# Substitutions in a minibinder against IalB

The target is invasion protein IalB from Hyphomicrobiales bacteria, possibly a single domain of it. The site for this 82-residue minibinder is a surface of strands and adjoining loops that mixes aromatic and charged side chains.

Target sequence: MLRTFLTSLFLIVATAAFAQTPNSLGQFNDWTAWSYPGDKGTVCFIHSTPKKEMPSNLNHGKVAFFVRTSPAENIGHEANFVVGYAFEDKSTVTVDIDGKKFTMFTKGDSAWLLNEAEEPQLYAAMKSGRQMTVTGTSRRGNETSYQFSLSGVTAASNKVASECK

Starting binder: MNKRFIVTNPTEDDEYALVLSLRVEDGELYVQHYIVDLKTGEEELRPLSRKLYLFLVKAYEEGRELTAEFLRANGYIVYGEE

Modelled complex:
């Protein structure tokens, strides 16, 4: 009687499942693309910083506008605006692209679109526009304004679409 | 409170890491994500998920202690706490 010892070496594919690190996907004129490990899979984003910050005599800190893509979360194009100060409580931020306006709610030093259903329309406006003006109100009551170039949004967006599907 | 969580597990060959930073000022929680360049130490902002931010703010306002264990119990990846 033949005794076969099946040594089931489970080939644990050693996933090089290191927690993946952030990866620069390149700079596309005024917009930069990145990927990074999210909690449920790879996340990508594009971002830019303002060309002009108003009032010019204030310390605005780090200011950036992001669009985040997370297929595992079913997030297509989540806009996030971050500043180096606290927004006035319950204030809103206005995003203006060639007269098309979008409203963001604020929390602390961050803002997101008030109506998530408008994220595709904002993203389309960013891809077709040349300049984006973002305005808000600081907790100290200063009205702040930021001008972003939209040069490179489409190219950066294409890179994200190929990397995060 | 002032806490920084390492949310990636960088090796010696990695160029970047992700850090989640929690800070309380005047009773208000501020949440920031950074990409940290491991060669230079420079930090750049990364987008903050609406869902994560609102979850952390709600948990803080309910008096929860925002520890690495709490974050992991709620499905967030954390490799270390500073």
């Amino acid at each position: 009687m033949l005794r076969t010892f099946l040594t089931s070496l489970f080939l644990i594919v050693a996933t090089a499942a290191f927690a993946q690190t952030p990866n620069s996907l390149g700079q596309f004129n005024d917009w930069t693309a990145w990927s990074y490990p999210g909690d449920k899979g790879t996340v990508c984003f594009i971002h830019s910083t303002p060309k002009k910050e108003m009032p010019s005599n204030l310390n605005h800190g780090k200011v950036a506008f992001f669009v985040r893509t997370s297929p595992a979360e079913n997030i297509g194009h989540e806009a996030n605006f971050v500043v180096g100060y606290a927004f006035e409580d319950k204030s809103t931020v206005t995003v203006d692209i060639d007269g098309k306006k979008f409203t963001m709610f604020t929390k602390g030093d961050s803002a997101w679109l008030l109506n998530e259903a408008e994220e595709p329309q904002l993203y389309a406006a960013m891809k077709s526009g040349r300049q984006m003006t973002v305005t808000g109100t600081s907790r100290r009551g200063n009205e702040t304004s930021y001008q972003f170039s939209l040069s490179g949004v489409t190219a950066a967006s294409n890179k994200v679409a190929s990397e995060c599907k | 409170m002032n806490k920084r969580f390492i949310v990636t597990n960088p090796t010696e060959d990695d160029e970047y890491a992700l850090v989640l930073s929690l800070r309380v000022e005047d009773g208000e929680l501020y949440v920031q994500h950074y990409i940290v360049d491991l060669k230079t130490g420079e930090e750049e902002l990364r987008p903050l998920s609406r869902k994560l931010y609102l979850f952390l703010v709600k948990a803080y306002e309910e008096g929860r202690e925002l520890t690495a264990e709490f974050l992991r119990a709620n499905g967030y990846i954390v490799y270390g706490e500073e």

All structures and binding effects here are computed predictions, not measurements. Each mutant is made from and compared with the reference, the best design so far, initially the starting binder. Substitutions are always in the binder.

## Alanine in place of Val31

Val31, in the third strand, only grazes target Asp109. Is the alanine mutant predicted to bind worse than the reference?

Result: No, it is equivalent, and the reference stays. Ala31 makes no lasting contact, while binder Arg23 gains a salt bridge to target Asp109. The valine seems to contribute little.

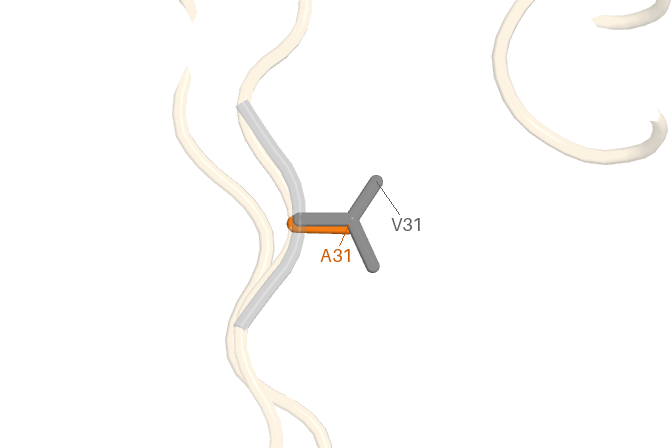
Alanine in place of Val31, old side chain gray and new orange, with no target residue (blue in other close-ups) near enough to draw. Here and below, any dashes link polar atoms that lie close in one sampled model; some don't hold up in repeat predictions, and the text doesn't count them.

## Isoleucine in place of Ala17, histidine in place of Ser49

Ala17, in the second strand, brushes target Pro22, and loop residue Ser49 hydrogen-bonds to target Arg68. Does this pair of substitutions leave predicted binding better or worse?

Result: Neither; it looks about equal. Ile17 remains peripheral, while His49 lies against target Arg68, Ile75 and Glu78, hydrogen-bonding to the last. Binder Arg50 gains salt bridges to target Glu78 and Glu119 but leaves Phe105, so gains and losses may cancel.

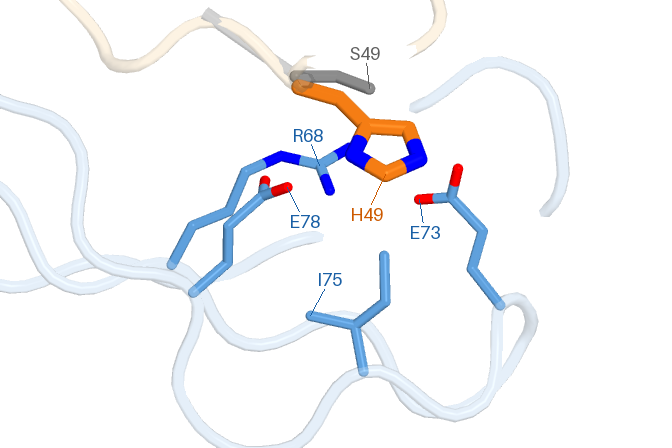
Histidine in place of Ser49, with target Arg68, Glu73, Ile75 and Glu78.

## Lysine in place of Glu61

Glu61, in the first helix, forms a salt bridge with target Lys107. If lysine reverses its charge, does predicted binding go down?

Result: No, it holds steady. Lys61 has no stable partner on the target, suggesting that the lost bridge is worth little, as is common for charge pairs exposed to water.

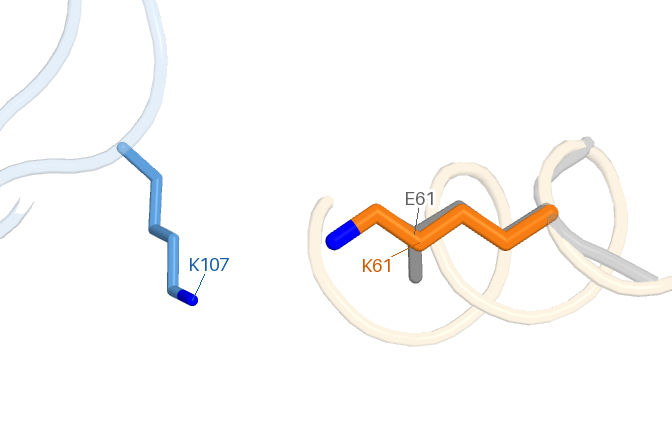
Lysine in place of Glu61, with target Lys107.

## Isoleucine in place of Leu54, phenylalanine in place of Tyr76

Leu54, in the first helix, rests on target Phe105, and loop residue Tyr76 skims target Asp39. Is this mutant expected to bind worse than the reference?

Result: No, it is equivalent. Ile54 loses the packing and Phe76 keeps the marginal contact, so neither the leucine's shape nor the tyrosine's hydroxyl appears essential.

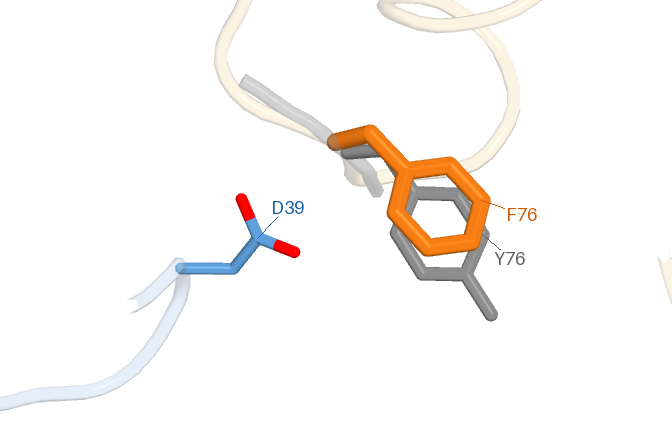
Phenylalanine in place of Tyr76, with target Asp39.

## Tryptophan in place of Tyr53, tyrosine in place of Gly75

Tyr53, in the first helix, lies against target Lys107 and Trp112 and hydrogen-bonds to that lysine's backbone. Loop residue Gly75 just reaches target Asp39. Do the larger side chains leave predicted binding better or worse?

Result: Worse, and the pair is dropped. Trp53 keeps the packing but loses the hydrogen bond, and Tyr75 makes no lasting contact. The missing bond or the loss of glycine's flexibility could be responsible; this mutant cannot separate them.

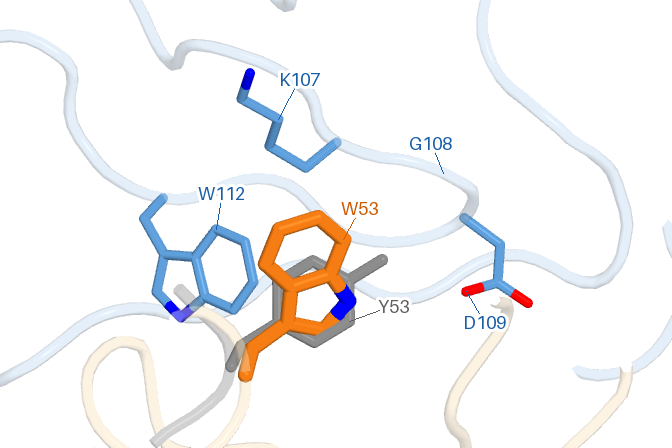
Tryptophan in place of Tyr53, with target Lys107, Gly108, Asp109 and Trp112.

## Tryptophan in place of Glu44

Glu44, in the fourth strand, has no regular contact with the target. If tryptophan goes here, does computed binding fall?

Result: No, it holds steady. Trp44 reaches target Pro22, but this extra contact apparently adds too little to matter.

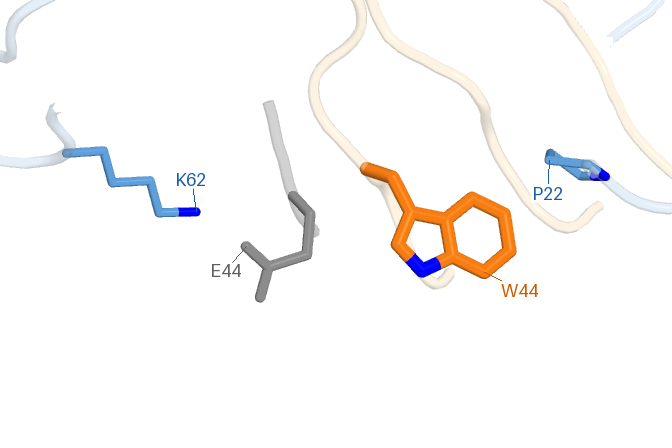
Tryptophan in place of Glu44, with target Pro22 and Lys62.

## Asparagine in place of Arg50

Arg50, in the first helix, packs against target Phe105, Trp112 and Glu116, forming a salt bridge with the last. It also hydrogen-bonds to the backbone of target Leu113 and has a backbone hydrogen bond with target Glu78. Is the asparagine mutant predicted to bind worse?

Result: Yes, it is worse, and the reference stays. Asn50 retains only the packing against target Trp112, probably because it is too short to span this patch.

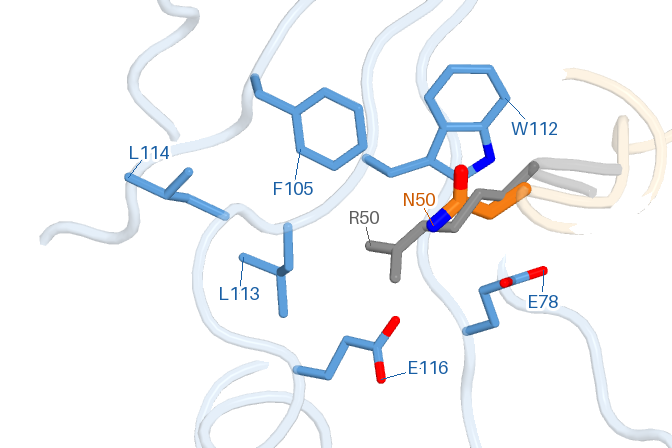
Asparagine in place of Arg50, with target Glu78, Phe105, Trp112, Leu113 and Glu116.

## Isoleucine in place of Leu48

Loop residue Leu48 makes backbone hydrogen bonds with target Asn80 and Trp112 and leans on that tryptophan. Does isoleucine leave predicted binding better or worse?

Result: Better, and this mutant replaces the starting binder as the reference. Ile48 keeps both bonds but loses the packing, while binder Arg46 now meets target Trp34 and binder Tyr53 meets target Ser110. Its own contacts do not explain the gain; branching nearer the backbone may settle the loop favorably.

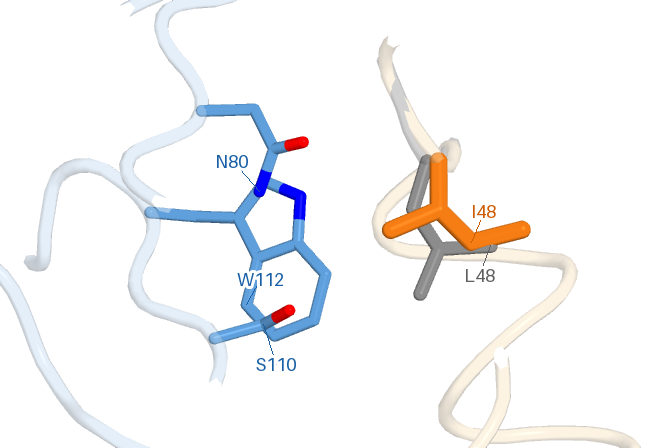
Isoleucine in place of Leu48, with target Asn80, Ser110 and Trp112.

## Phenylalanine in place of Tyr30, lysine in place of Gln32

Both positions lie in the third strand. Tyr30 covers target Ala86, Gly108 and Asp109 and hydrogen-bonds to target Arg139, while Gln32 hydrogen-bonds to target Asp109. With both substitutions, does predicted binding go down?

Result: No, it rises greatly, and both enter the reference. Phe30 keeps the packing without the hydrogen bond. Lys32 forms a salt bridge with target Asp109, touches target Val82 and hydrogen-bonds to the backbone of target Val83. Some packing also shifts elsewhere. The new charge pair is a plausible cause, but neither substitution is tested alone.

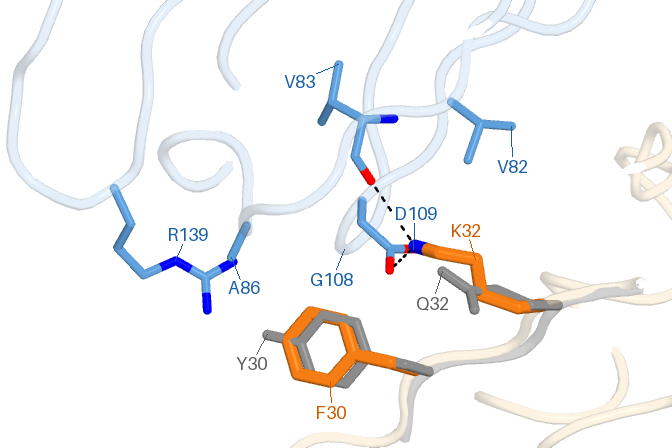
Phenylalanine in place of Tyr30 and lysine in place of Gln32, with target Val82, Val83, Ala86, Gly108, Asp109 and Arg139.

## Asparagine in place of Asp14, leucine in place of Glu15

Loop residue Asp14 touches target Thr21, while its neighbor Glu15 has no lasting target contact. Is this mutant expected to bind worse than the reference?

Result: No, it is equivalent. Asn14 keeps the contact and Leu15 finds none, suggesting that these negative charges are dispensable.

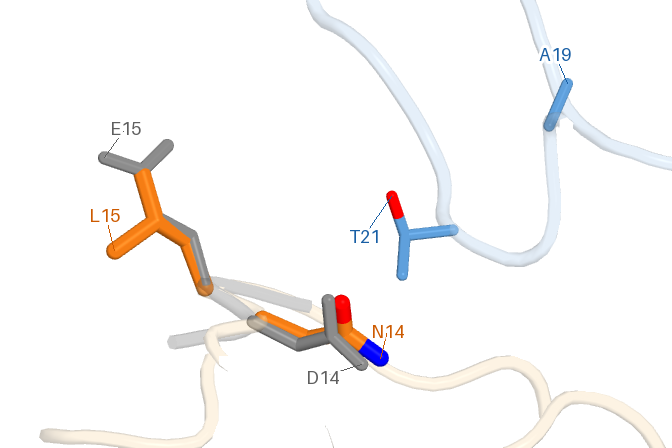
Asparagine in place of Asp14 and leucine in place of Glu15, with target Ala19 and Thr21.

## Alanine in place of Arg46

Loop residue Arg46 lies against target Tyr36 and Phe45 and hydrogen-bonds to the tyrosine. Does alanine leave predicted binding better or worse?

Result: Better, and this becomes the reference. Ala46 touches only target Phe45. Binder Thr8 gains target Pro22 and Pro37, and binder Leu45 gains target Val63, while binder Leu18 and Lys32 lose target Pro22 and Val82, respectively. Removing a bulky charged group may let the surrounding surfaces fit better.

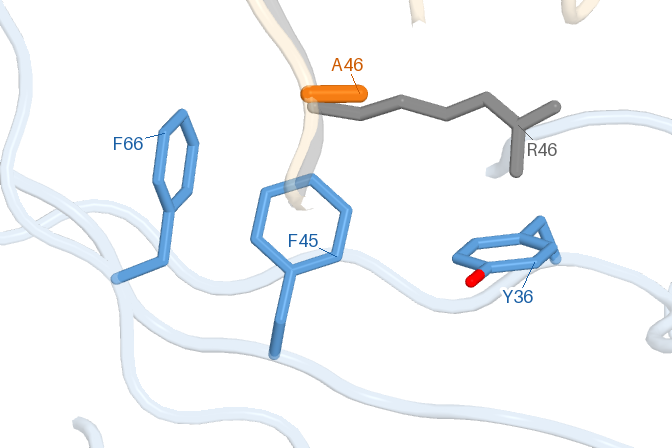
Alanine in place of Arg46, with target Tyr36, Phe45 and Phe66.

## Alanine in place of Asp14, proline in place of Leu45

Asp14 touches target Thr21, and Leu45, in the fourth strand, sits against target Lys62, Val63, Phe66 and Val82. With both replaced, does computed binding drop?

Result: No, it holds steady. Ala14 keeps its contact, and Pro45 retains target Lys62 and Phe66, which may matter more than the two valines it loses.

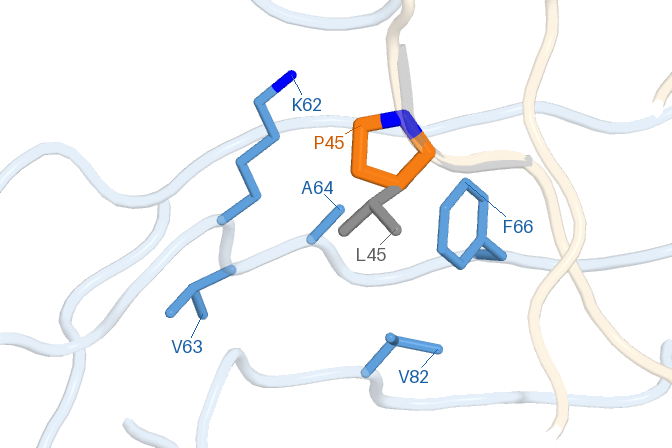
Proline in place of Leu45, with target Lys62, Val63, Ala64, Phe66 and Val82.

## Tyrosine in place of Pro10

Loop residue Pro10 only brushes target Thr21. Is the tyrosine mutant predicted to bind worse than the reference?

Result: No, it is equivalent. Tyr10 makes the same faint contact, its ring apparently finding little surface to cover.

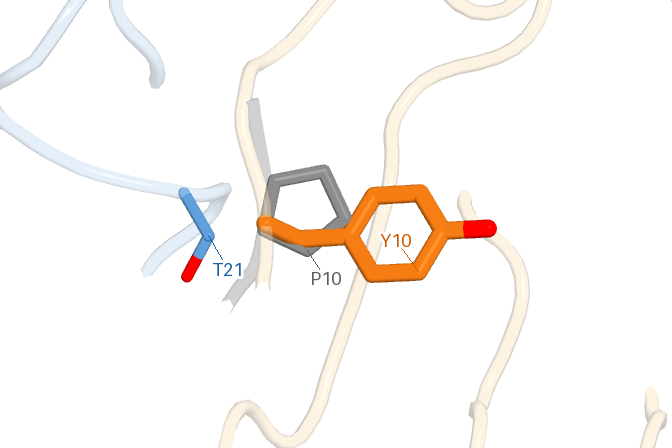
Tyrosine in place of Pro10, with target Thr21.

## Glutamate in place of Arg50

Arg50 still lies across target Phe105 and Trp112, pairs with target Glu116 and bonds to the backbone of target Leu113. Does glutamate leave predicted binding better or worse?

Result: Neither; it looks about equal. Glu50 loses the salt bridge and that bond but keeps both aromatic contacts. It also makes a backbone hydrogen bond with target Glu78, despite their like charges. Reach may matter more than charge, although asparagine was judged against an earlier reference.

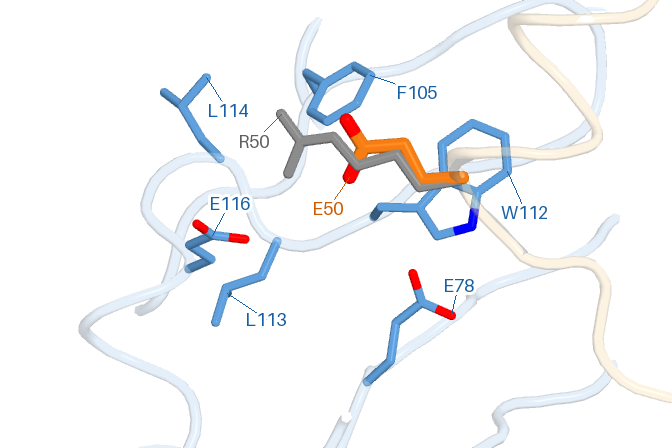
Glutamate in place of Arg50, with target Glu78, Phe105, Trp112, Leu113 and Glu116.

## Histidine in place of Glu28, arginine in place of Lys32

In the third strand, Glu28 pairs with target Arg139 near the like-charged target Asp89. Lys32 engages target Asp109 and the backbone of target Val83. With both substitutions, does predicted binding go down?

Result: No, it holds steady. Arg32 preserves both interactions. His28 hardly reaches target Arg139, but binder Asp26 takes over that salt bridge, perhaps compensating. Binder Leu45 loses target Val63.

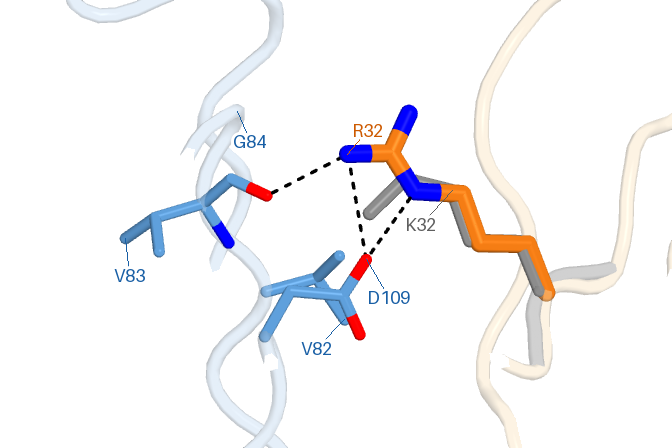
Arginine in place of Lys32, with target Val82, Val83, Gly84 and Asp109.

## Glutamine in place of Arg50

Arg50 combines packing against target Phe105 and Trp112 with polar links to target Leu113 and Glu116. Is the glutamine mutant expected to bind worse?

Result: No, it is equivalent. Gln50 keeps just the aromatic contacts. Like glutamate, it is one carbon longer than asparagine, supporting the inference that length counts here.

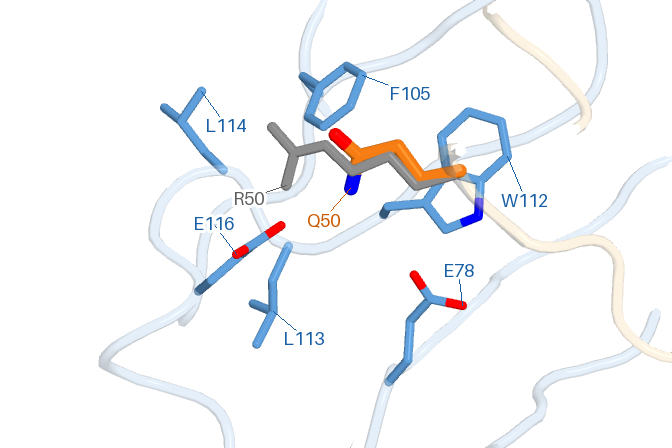
Glutamine in place of Arg50, with target Glu78, Phe105, Trp112, Leu113 and Glu116.

## Leucine in place of Asp14

Asp14 rests on target Thr21 from its loop. Does hydrophobic leucine leave predicted binding better or worse?

Result: Neither; it looks about equal. Leu14 makes the same contact, which seems indifferent to polarity.

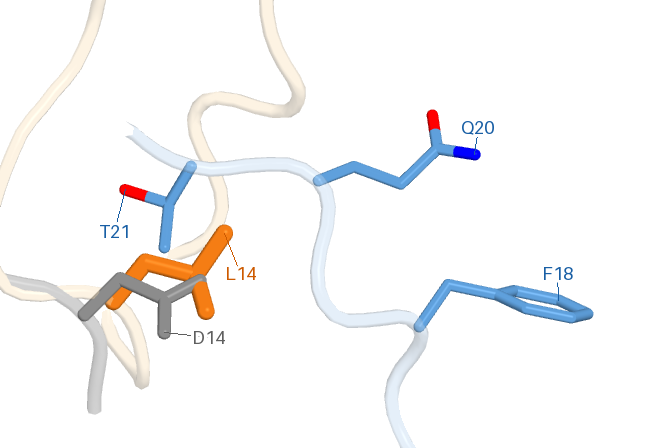
Leucine in place of Asp14, with target Phe18, Gln20 and Thr21.

## Threonine in place of Asp14, valine in place of Ile35

Asp14 touches target Thr21, and Ile35, in the third strand, nestles against target Pro22, Trp34 and Phe45. With both replaced, does computed binding fall?

Result: No, it holds steady. Thr14 keeps its contact, while the shorter Val35 loses only target Phe45. The remaining packing appears sufficient.

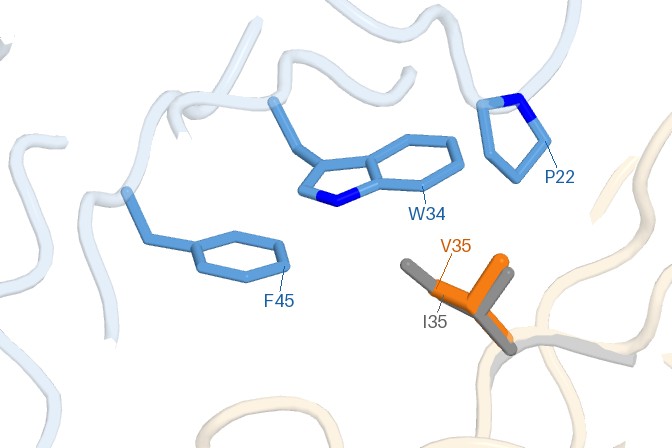
Valine in place of Ile35, with target Pro22, Trp34 and Phe45.

## The final design and what the target favors

The best design carries phenylalanine in place of Tyr30, lysine in place of Gln32, alanine in place of Arg46 and isoleucine in place of Leu48. It is predicted to bind far better than the start, with a confidently modelled interface.

Final binder: MNKRFIVTNPTEDDEYALVLSLRVEDGELFVKHYIVDLKTGEEELAPISRKLYLFLVKAYEEGRELTAEFLRANGYIVYGEE

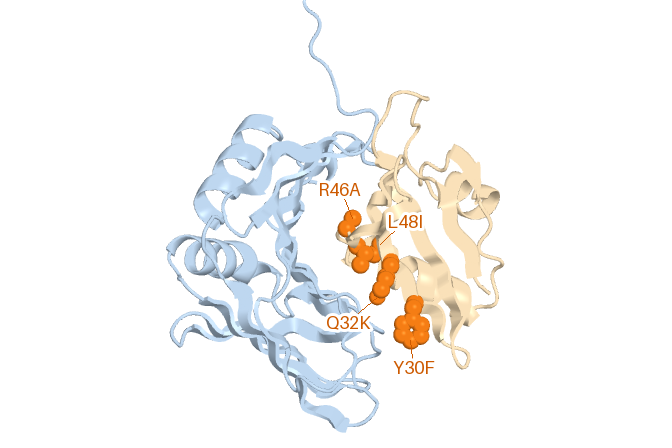
The final complex, target pale blue and binder pale orange, with side chains that differ from the start as orange spheres.

The predictions favor phenylalanine at binder position 30 together with a long positive side chain at 32, facing target Asp109. In the loop that crosses the target's aromatic surface, they prefer small alanine at 46 and branched isoleucine at 48. Binder Tyr16, Leu18, Ile35, Leu45 and Pro47 supply hydrophobic packing around target Trp34, Tyr36, Phe45 and Phe66, with some trimming tolerated at 35 and 45.

Binder position 50 appears to need enough length to reach target Phe105 and Trp112, whatever its charge. The predictions argue against asparagine there, against bulky arginine at 46, and against combining tryptophan at 53 with tyrosine at 75. The substitutions tried at peripheral binder positions such as 10, 14, 15, 44 and 61 bring no predicted gain.